Interviewer: What chemical problem does this site pose?

Designer: The target, small ribosomal subunit protein bS20 from Actinomycetes, presents a helical surface where arginines and lysines lie among nonpolar side chains. A binder has to cover that mixture while compensating for any water it strips from the charges. All binding outcomes here are predicted from computed structures of the complex, and neither the structures nor the outcomes are measured.

Interviewer: The target sequence is: MANIKSQKKRVLTNEKRRQRNQAIRSAVRTEIRKFREAVASGDKAAAEAQLRVASRAMDKAVTKGVFHRNNGANKKSKMANAFNKMS

The starting antibody Fv, numbered sequentially along each chain, is: VH: QVQLQQSGPRLVRPSQTLSLTCAISGDSVTNEDYGWSWIRQSPSRGLEWLGRTDPGEPPRNYYAVSVKSRITVNPDTSRNQFTLQLNSVTPEDTALYYCARSDRSNLFGTKLDYWGQGTLVTVSS VL: QSALTQPASVSGSPGQSITISCTGTSSEVDNMMVVSWYQQHPDKAPKVLLYDVSKRASGVSSRFSGSKSGNTASLTISGLQAEDQADYHCSSLATGLTVVFGGGTKLTVL

Modelled complex:
Amino acid sequence: MANIKSQKKRVLTNEKRRQRNQAIRSAVRTEIRKFREAVASGDKAAAEAQLRVASRAMDKAVTKGVFHRNNGANKKSKMANAFNKMS
Amino acid sequence: QVQLQQSGPRLVRPSQTLSLTCAISGDSVTNEDYGWSWIRQSPSRGLEWLGRTDPGEPPRNYYAVSVKSRITVNPDTSRNQFTLQLNSVTPEDTALYYCARSDRSNLFGTKLDYWGQGTLVTVSS
Amino acid sequence: QSALTQPASVSGSPGQSITISCTGTSSEVDNMMVVSWYQQHPDKAPKVLLYDVSKRASGVSSRFSGSKSGNTASLTISGLQAEDQADYHCSSLATGLTVVFGGGTKLTVL
Repeated sequence: MANIKSQKKRVLTNEKRRQRNQAIRSAVRTEIRKFREAVASGDKAAAEAQLRVASRAMDKAVTKGVFHRNNGANKKSKMANAFNKMS
Repeated sequence: QVQLQQSGPRLVRPSQTLSLTCAISGDSVTNEDYGWSWIRQSPSRGLEWLGRTDPGEPPRNYYAVSVKSRITVNPDTSRNQFTLQLNSVTPEDTALYYCARSDRSNLFGTKLDYWGQGTLVTVSS
Repeated sequence: QSALTQPASVSGSPGQSITISCTGTSSEVDNMMVVSWYQQHPDKAPKVLLYDVSKRASGVSSRFSGSKSGNTASLTISGLQAEDQADYHCSSLATGLTVVFGGGTKLTVL
């Protein structure tokens, strides 16, 4: 009987954490998508600004444990490389 | 080894919906590094990219302007496949339809590295 | 017209080098040409040759090379061989994270 209430609380806490992590991933993916769109439009100034915004968002998400540090570094490197290929 | 196997009807009547399926082996439709595209080819228009579904929660879809009002591309994670639906077809939609994997390693998903075998779809009354 | 312009046909003799151009003619493709090249033999699906302008796909001969100058990408085939006779298609990133293909080029090996 006592373990039922404790198990219930644990399930709710895990679901809250899962929802938070999904929101953080979604926010990072949104900023990366905005960067990709700025590059695709050829707007170098917007792409440069969005590179900074997306990179900061990834760094924050890595700090929160939502993305592994190596995955974060890899994504940032790919964005910087794409920006540097803009004329 | 990645393989893409297409299926679906080869004859569709005008005004109906064209539906095609592309089954994936050797990879996952949810793989973050890849998008999943449909392309068609006709003598009059050559190769024509139609659309792509990119991985995500929810997936993000991108469509060519020429078909944007009529097209849907959907991933199916349970069957490891993705589908094309093209509504309100006309004889101008007669073409050889391909599915392809879009490599997103350069962030943009423009490299189509594996292609299905092609499905010739005829739209005729 | 396509947002990417290719010559309709090119020809060359065995052992020669040939170049196929792909020019962006619309703001849709802009000055950021993320170009791929595909080879297509009759009755077969296209096969990627090059991506990111100049990078060769796995298993593709070094006879195939790519470059870009301004809004024009080029595919060069050196040491032309009979089996290079095929259709060649360029593609590029376009506005809204979409993709466009060129009209295609038929290569004849004489």

How does light-chain L97E fare?

Designer: This CDR-L3 leucine rests against the target's R36 and E37. Predicted affinity is about the same with glutamate, so the starting Fv remains the working design. The new side chain forms a salt bridge with R36 but also sits near the negative E37, and the attraction and repulsion may cancel.

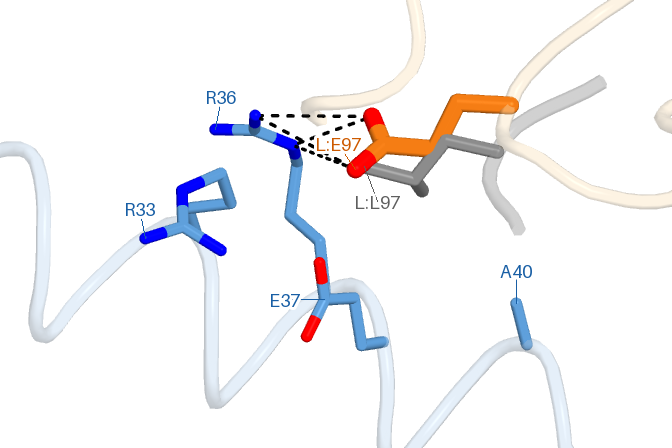
Light-chain L97E beside target R36 and E37, with the old side chain gray, the new one orange and target residues blue. Throughout, dashed lines are the polar contacts of just the one model drawn; some don't hold up in repeat predictions, and the text doesn't count them.

Interviewer: What about heavy-chain L107E?

Designer: In CDR-H3, L107 lies against target K78 and M79, and its backbone hydrogen-bonds to R36. The mutant performs much like the working design in silico and is not kept. Glutamate preserves the hydrogen bond and the K78 contact, adds salt bridges to target R36 and K75, and loses M79. The charge pairs may only just repay the lost packing and the cost of desolvating an acid.

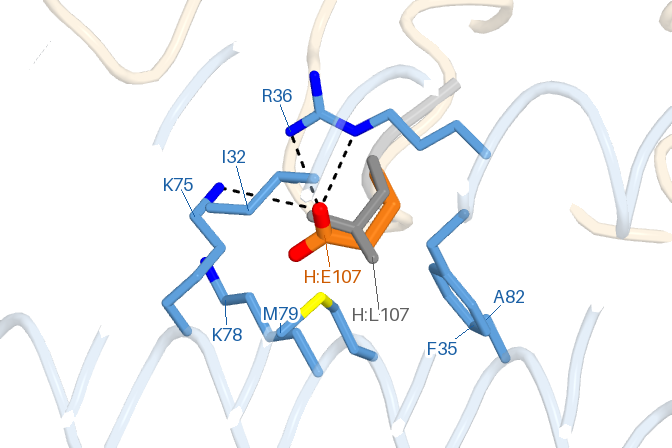
Heavy-chain L107E among target R36, K75, K78 and M79.

Interviewer: What happens with light-chain K55D?

Designer: This CDR-L2 lysine has no consistent contact with the target. Reversing its charge leaves predicted affinity essentially unchanged, and lysine stays. Aspartate finds no lasting partner either, although light-chain M33 picks up a contact with target M86. The position is probably too peripheral to matter much in this pose.

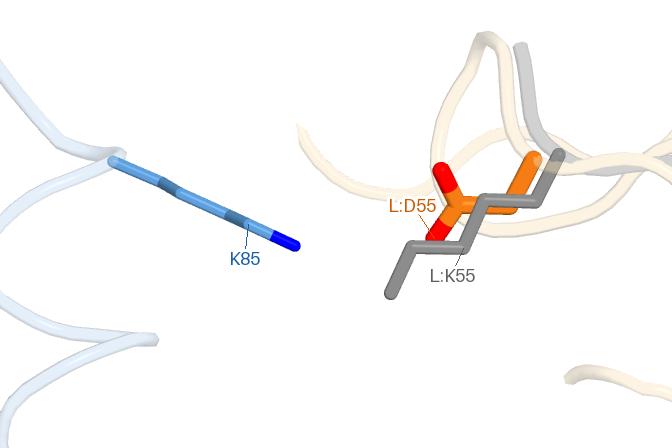
Light-chain K55D shown with target K85.

Interviewer: And heavy-chain S105W?

Designer: S105, in CDR-H3, only grazes target K78. The mutant underperforms severely in silico and is dropped. No reliable binding arrangement emerges, so I cannot describe new contacts. One plausible reading is that the bulky indole does not fit where serine sits and disturbs the loop.

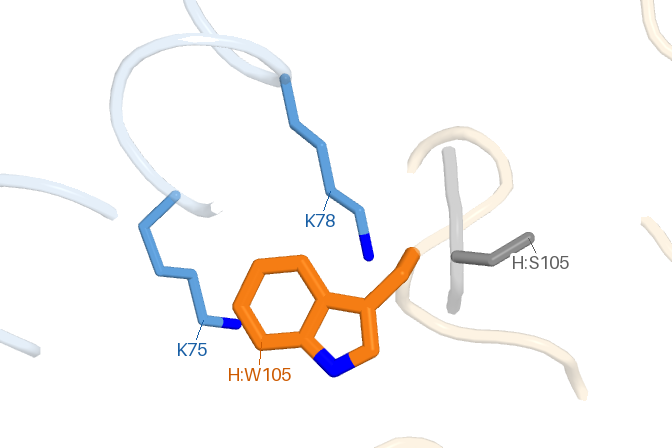
Heavy-chain S105W laid onto the working design's pose, near target K75 and K78.

Interviewer: How does heavy-chain F108S compare?

Designer: The ring of this CDR-H3 residue packs against target R36, V39 and A82. Predicted affinity is far lower with serine, so phenylalanine stays. The mutant's placement on the target is too uncertain to interpret. A small polar side chain presumably cannot replace a ring that covers nonpolar residues and the flank of an arginine together.

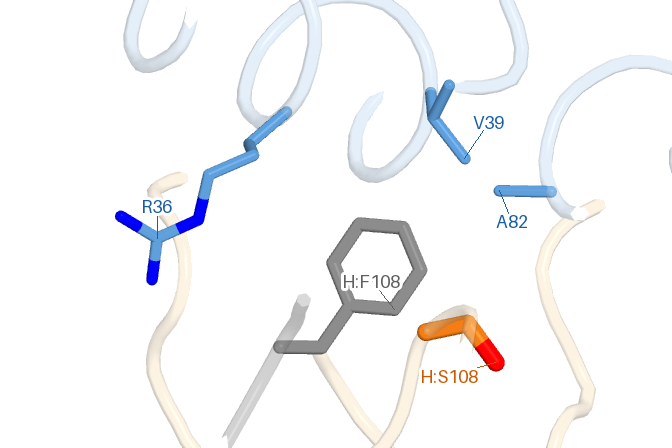
Heavy-chain F108S laid onto the working design's pose, with target R36, V39 and A82.

Interviewer: What does light-chain D30G do?

Designer: D30 is in CDR-L1 and makes no sustained target contact. The mutant outperforms the working design in silico and takes its place. Glycine has no regular partner either, so the contacts do not explain the gain. Extra backbone freedom or the removal of a charge might help the loop settle.

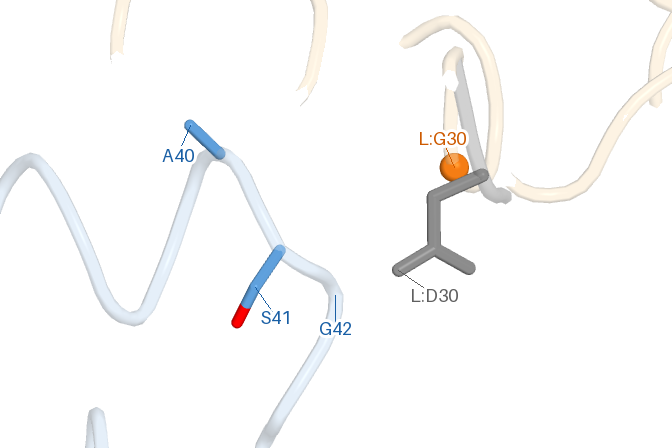
Light-chain D30G shown with target A40, S41 and G42.

Interviewer: On that background, what about light-chain M33E?

Designer: In the working design, this CDR-L1 methionine nestles against target V39, A82 and M86. Glutamate gives a lower predicted affinity and is not adopted. It leaves that patch and leans on target K85 without forming a salt bridge. A carboxylate is probably a poor match for those nonpolar neighbors.

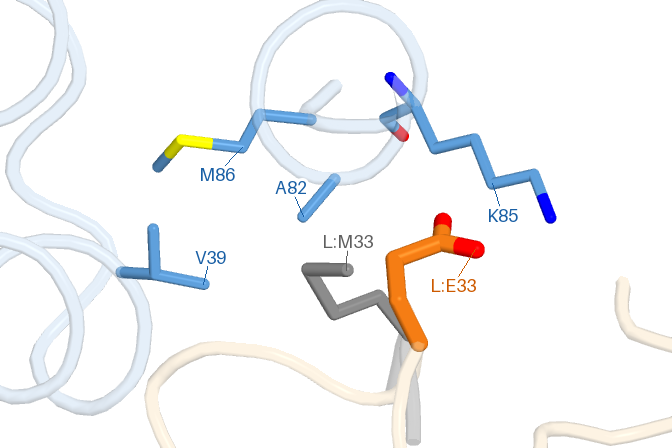
Light-chain M33E with target V39, A82, K85 and M86.

Interviewer: How does heavy-chain R60E turn out?

Designer: R60, in CDR-H2, lies against target R33, bringing positive charges together. Predicted affinity is higher for the mutant, and the mutation joins light-chain D30G in the working design. Glutamate forms salt bridges with target R33 and R36, while heavy-chain E57 loses a hydrogen bond to target Q22. Turning repulsion into attraction likely outweighs that loss.

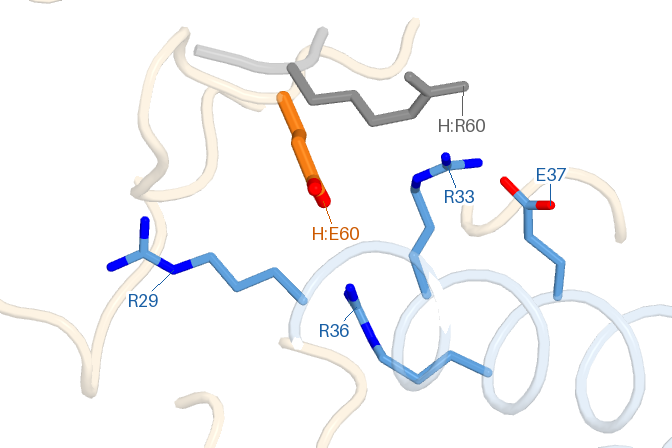
Heavy-chain R60E with target R29, R33, R36 and E37.

Interviewer: What is the result for heavy-chain E32W?

Designer: This CDR-H1 glutamate makes a salt bridge with target R29. The tryptophan mutant underperforms in silico, so E32 remains. The ring finds no stable contact, and heavy-chain E57 loses its bridge to target R25. R29 instead pairs with heavy-chain E60 and hydrogen-bonds to the backbone of heavy-chain P58, which apparently does not make up the difference.

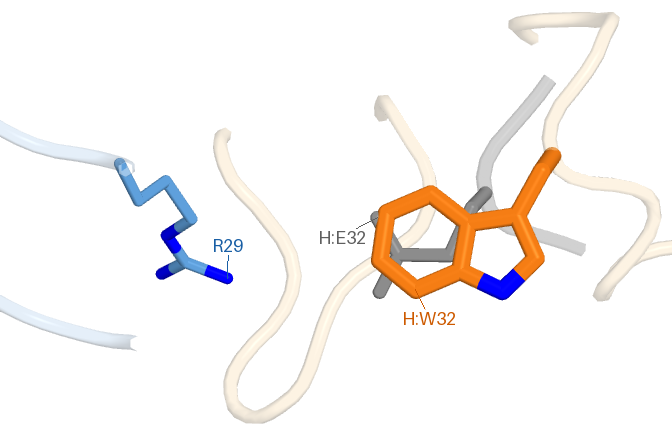
Heavy-chain E32W shown with target R29.

Interviewer: And light-chain L93K?

Designer: L93, in CDR-L3, sits against target A40. With lysine, predicted affinity is much lower, and the mutation is set aside. Lysine still touches A40, but contacts shift elsewhere. Heavy-chain F108 loses target R36 and A82, and light-chain M33 loses target V39, while heavy-chain E32 and D33 gain bridges to target K75 and K78. Placing a charge against alanine may push the binder out of its preferred packing.

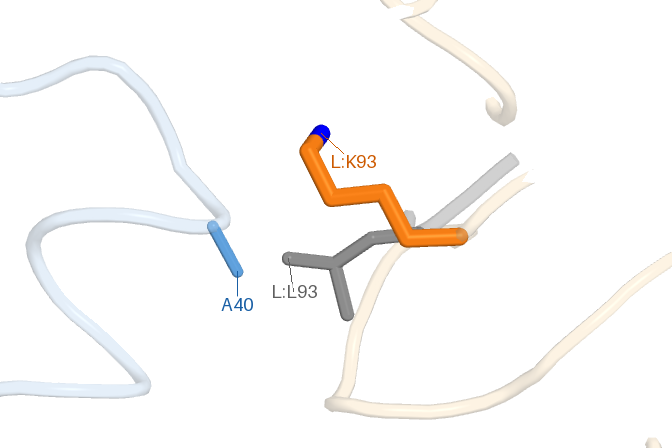
Light-chain L93K beside target A40.

Interviewer: What comes of light-chain N31R?

Designer: This CDR-L1 asparagine brushes target M86 and S87. In silico the mutant underperforms, leaving the working design as it is. Arginine hydrogen-bonds to the backbone of target G42, but light-chain M33 loses target A82 and heavy-chain E57 loses its bridge to target R25. Accommodating the longer side chain may cost more than the new bond returns.

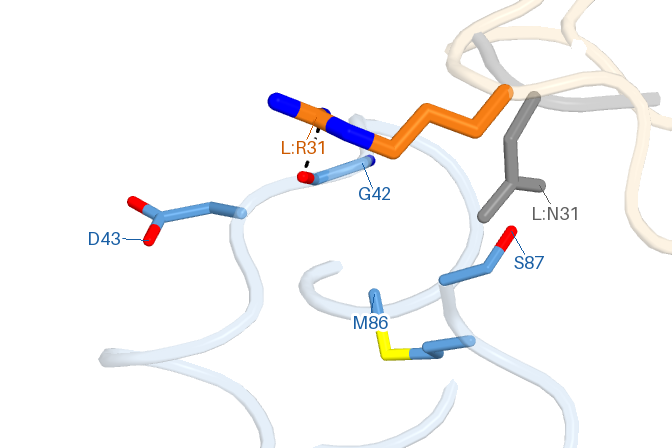
Light-chain N31R with target G42, D43, M86 and S87.

Interviewer: How about light-chain V34Y?

Designer: V34, also in CDR-L1, has no persistent contact with the target. Tyrosine gives a higher predicted affinity and is carried forward. It lightly touches target V39, A82 and K85, while light-chain M33 gives up V39 and A82, and heavy-chain L107 no longer packs against target R36. The ring's longer reach may cover the patch better, though such light contacts make that explanation tentative.

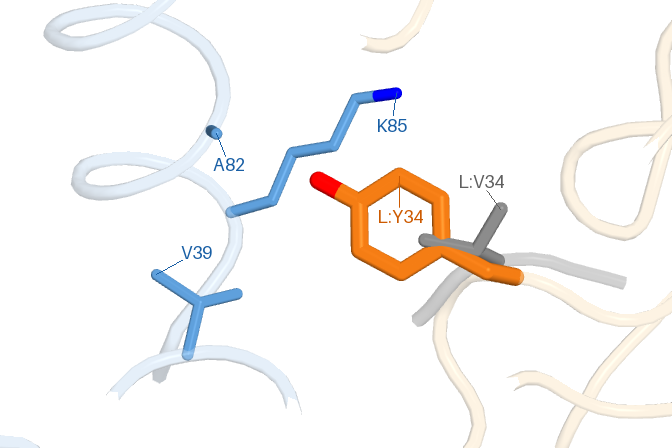
Light-chain V34Y with target V39, A82 and K85.

Interviewer: With that tyrosine in place, what does light-chain M33I do?

Designer: M33 now rests on target K85. The mutant is roughly level with the working design in silico, so methionine stays. Isoleucine contacts target K85 and M86. Farther away, heavy-chain E57 loses its bridges to target R25 and R29, while heavy-chain P58 and E60 engage R29. Either nonpolar side chain seems acceptable here, whereas glutamate was disfavored before the tyrosine was present.

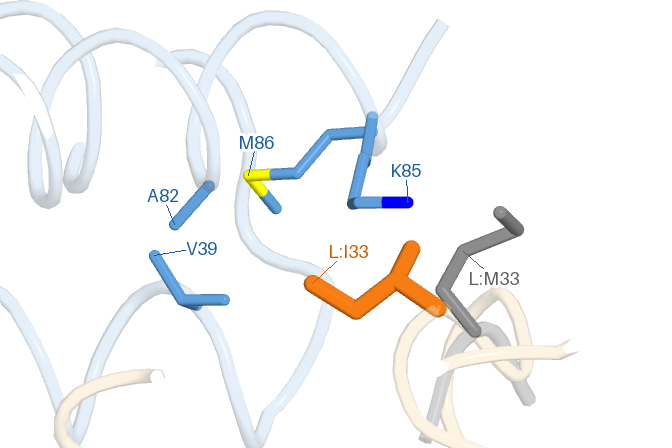
Light-chain M33I with target V39, A82, K85 and M86.

Interviewer: What happens with heavy-chain R104M?

Designer: This CDR-H3 arginine holds its positive charge near target R36. Predicted affinity hardly moves, and the mutation is not retained. Methionine removes the like-charge pairing but only skims R36. Nearby binder acids may already offset the repulsion, leaving little to gain.

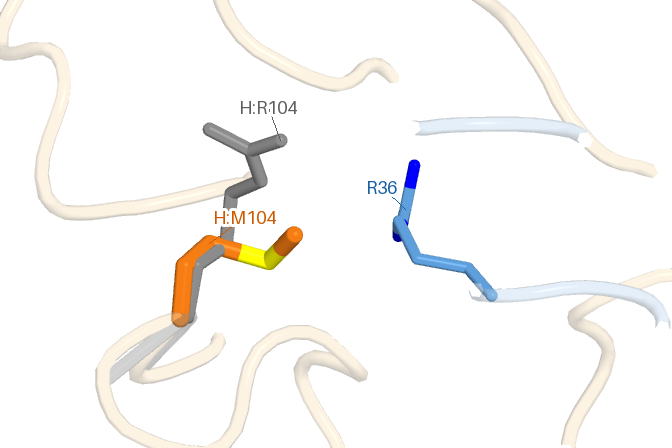
Heavy-chain R104M beside target R36.

Interviewer: And heavy-chain D54E?

Designer: D54, in CDR-H2, forms a salt bridge with target R36. The two versions perform comparably in silico, so aspartate remains. Glutamate keeps the bridge, while heavy-chain E60 loses its own to R36. Either acid appears able to serve, with no evident benefit from the extra length.

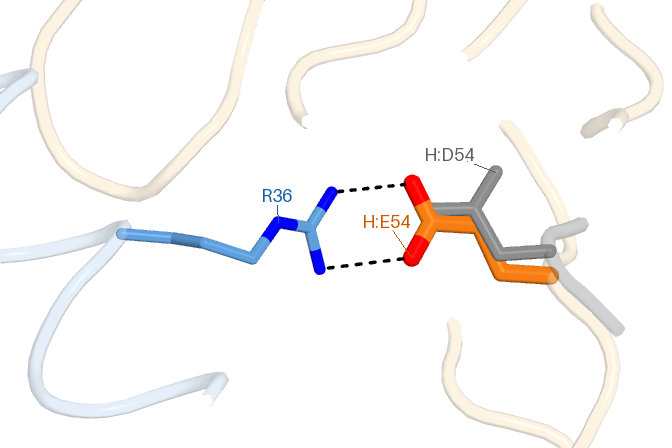
Heavy-chain D54E beside target R36.

Interviewer: How does heavy-chain E57S fare?

Designer: This CDR-H2 glutamate pairs with target R25 and R29. Predicted affinity is similar with serine, and the working design keeps E57. The mutant trades those bridges for a hydrogen bond from its backbone to target Q22. Meanwhile, R29 gains a bridge to heavy-chain E60 and a hydrogen bond to the backbone of heavy-chain P58, so the neighbors probably compensate.

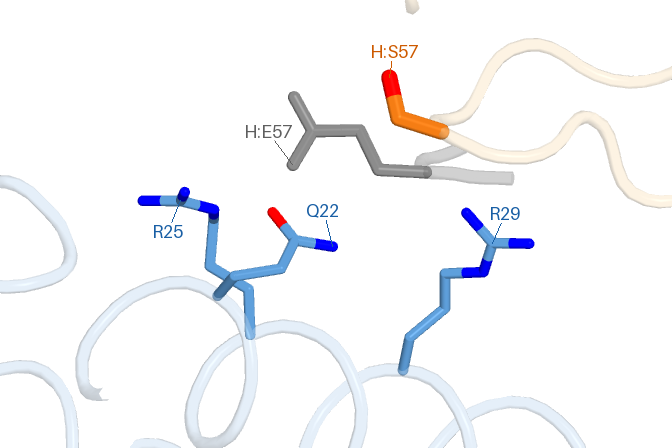
Heavy-chain E57S with target Q22, R25 and R29.

Interviewer: Which design ranks highest overall?

Designer: It is the one combining light-chain D30G, heavy-chain R60E and light-chain V34Y. Its predicted affinity is far higher than that of the starting Fv, and its interface is modeled with confidence.

Its sequence is: VH: QVQLQQSGPRLVRPSQTLSLTCAISGDSVTNEDYGWSWIRQSPSRGLEWLGRTDPGEPPENYYAVSVKSRITVNPDTSRNQFTLQLNSVTPEDTALYYCARSDRSNLFGTKLDYWGQGTLVTVSS VL: QSALTQPASVSGSPGQSITISCTGTSSEVGNMMYVSWYQQHPDKAPKVLLYDVSKRASGVSSRFSGSKSGNTASLTISGLQAEDQADYHCSSLATGLTVVFGGGTKLTVL

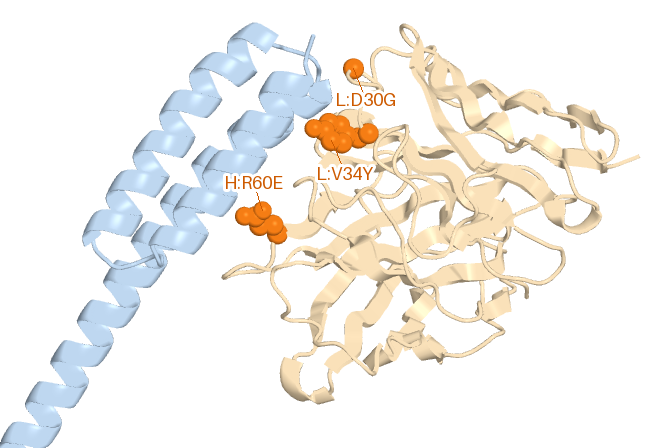
The whole final complex, with the target pale blue, the binder pale orange and the side chains that differ from the start as orange spheres.

Interviewer: What does this target want from a binder?

Designer: The predictions favor acids facing the target's arginine-rich helix: heavy-chain E32 at R29, either acid at heavy-chain position 54 for R36, and heavy-chain E60 at R33 and R36. The acid at heavy-chain position 57 looks more dispensable.

They also favor nonpolar packing beside those charges, with the aromatic heavy-chain F108 on target R36 and V39, and light-chain L93 on target A40. In the light chain's CDR-L1, they prefer glycine at 30, a nonpolar residue at 33 and tyrosine at 34. Heavy-chain position 107 supplies a backbone hydrogen bond to target R36 with either leucine or glutamate.

They argue against tryptophan at heavy-chain 32 or 105, a small polar residue at heavy-chain 108, positive charge at light-chain 31 or 93, and an acid at light-chain 33. Even on this basic target, an added salt bridge does not guarantee higher predicted affinity. The acid that helps here replaces a repelling arginine, while those that replace packed leucines only break even.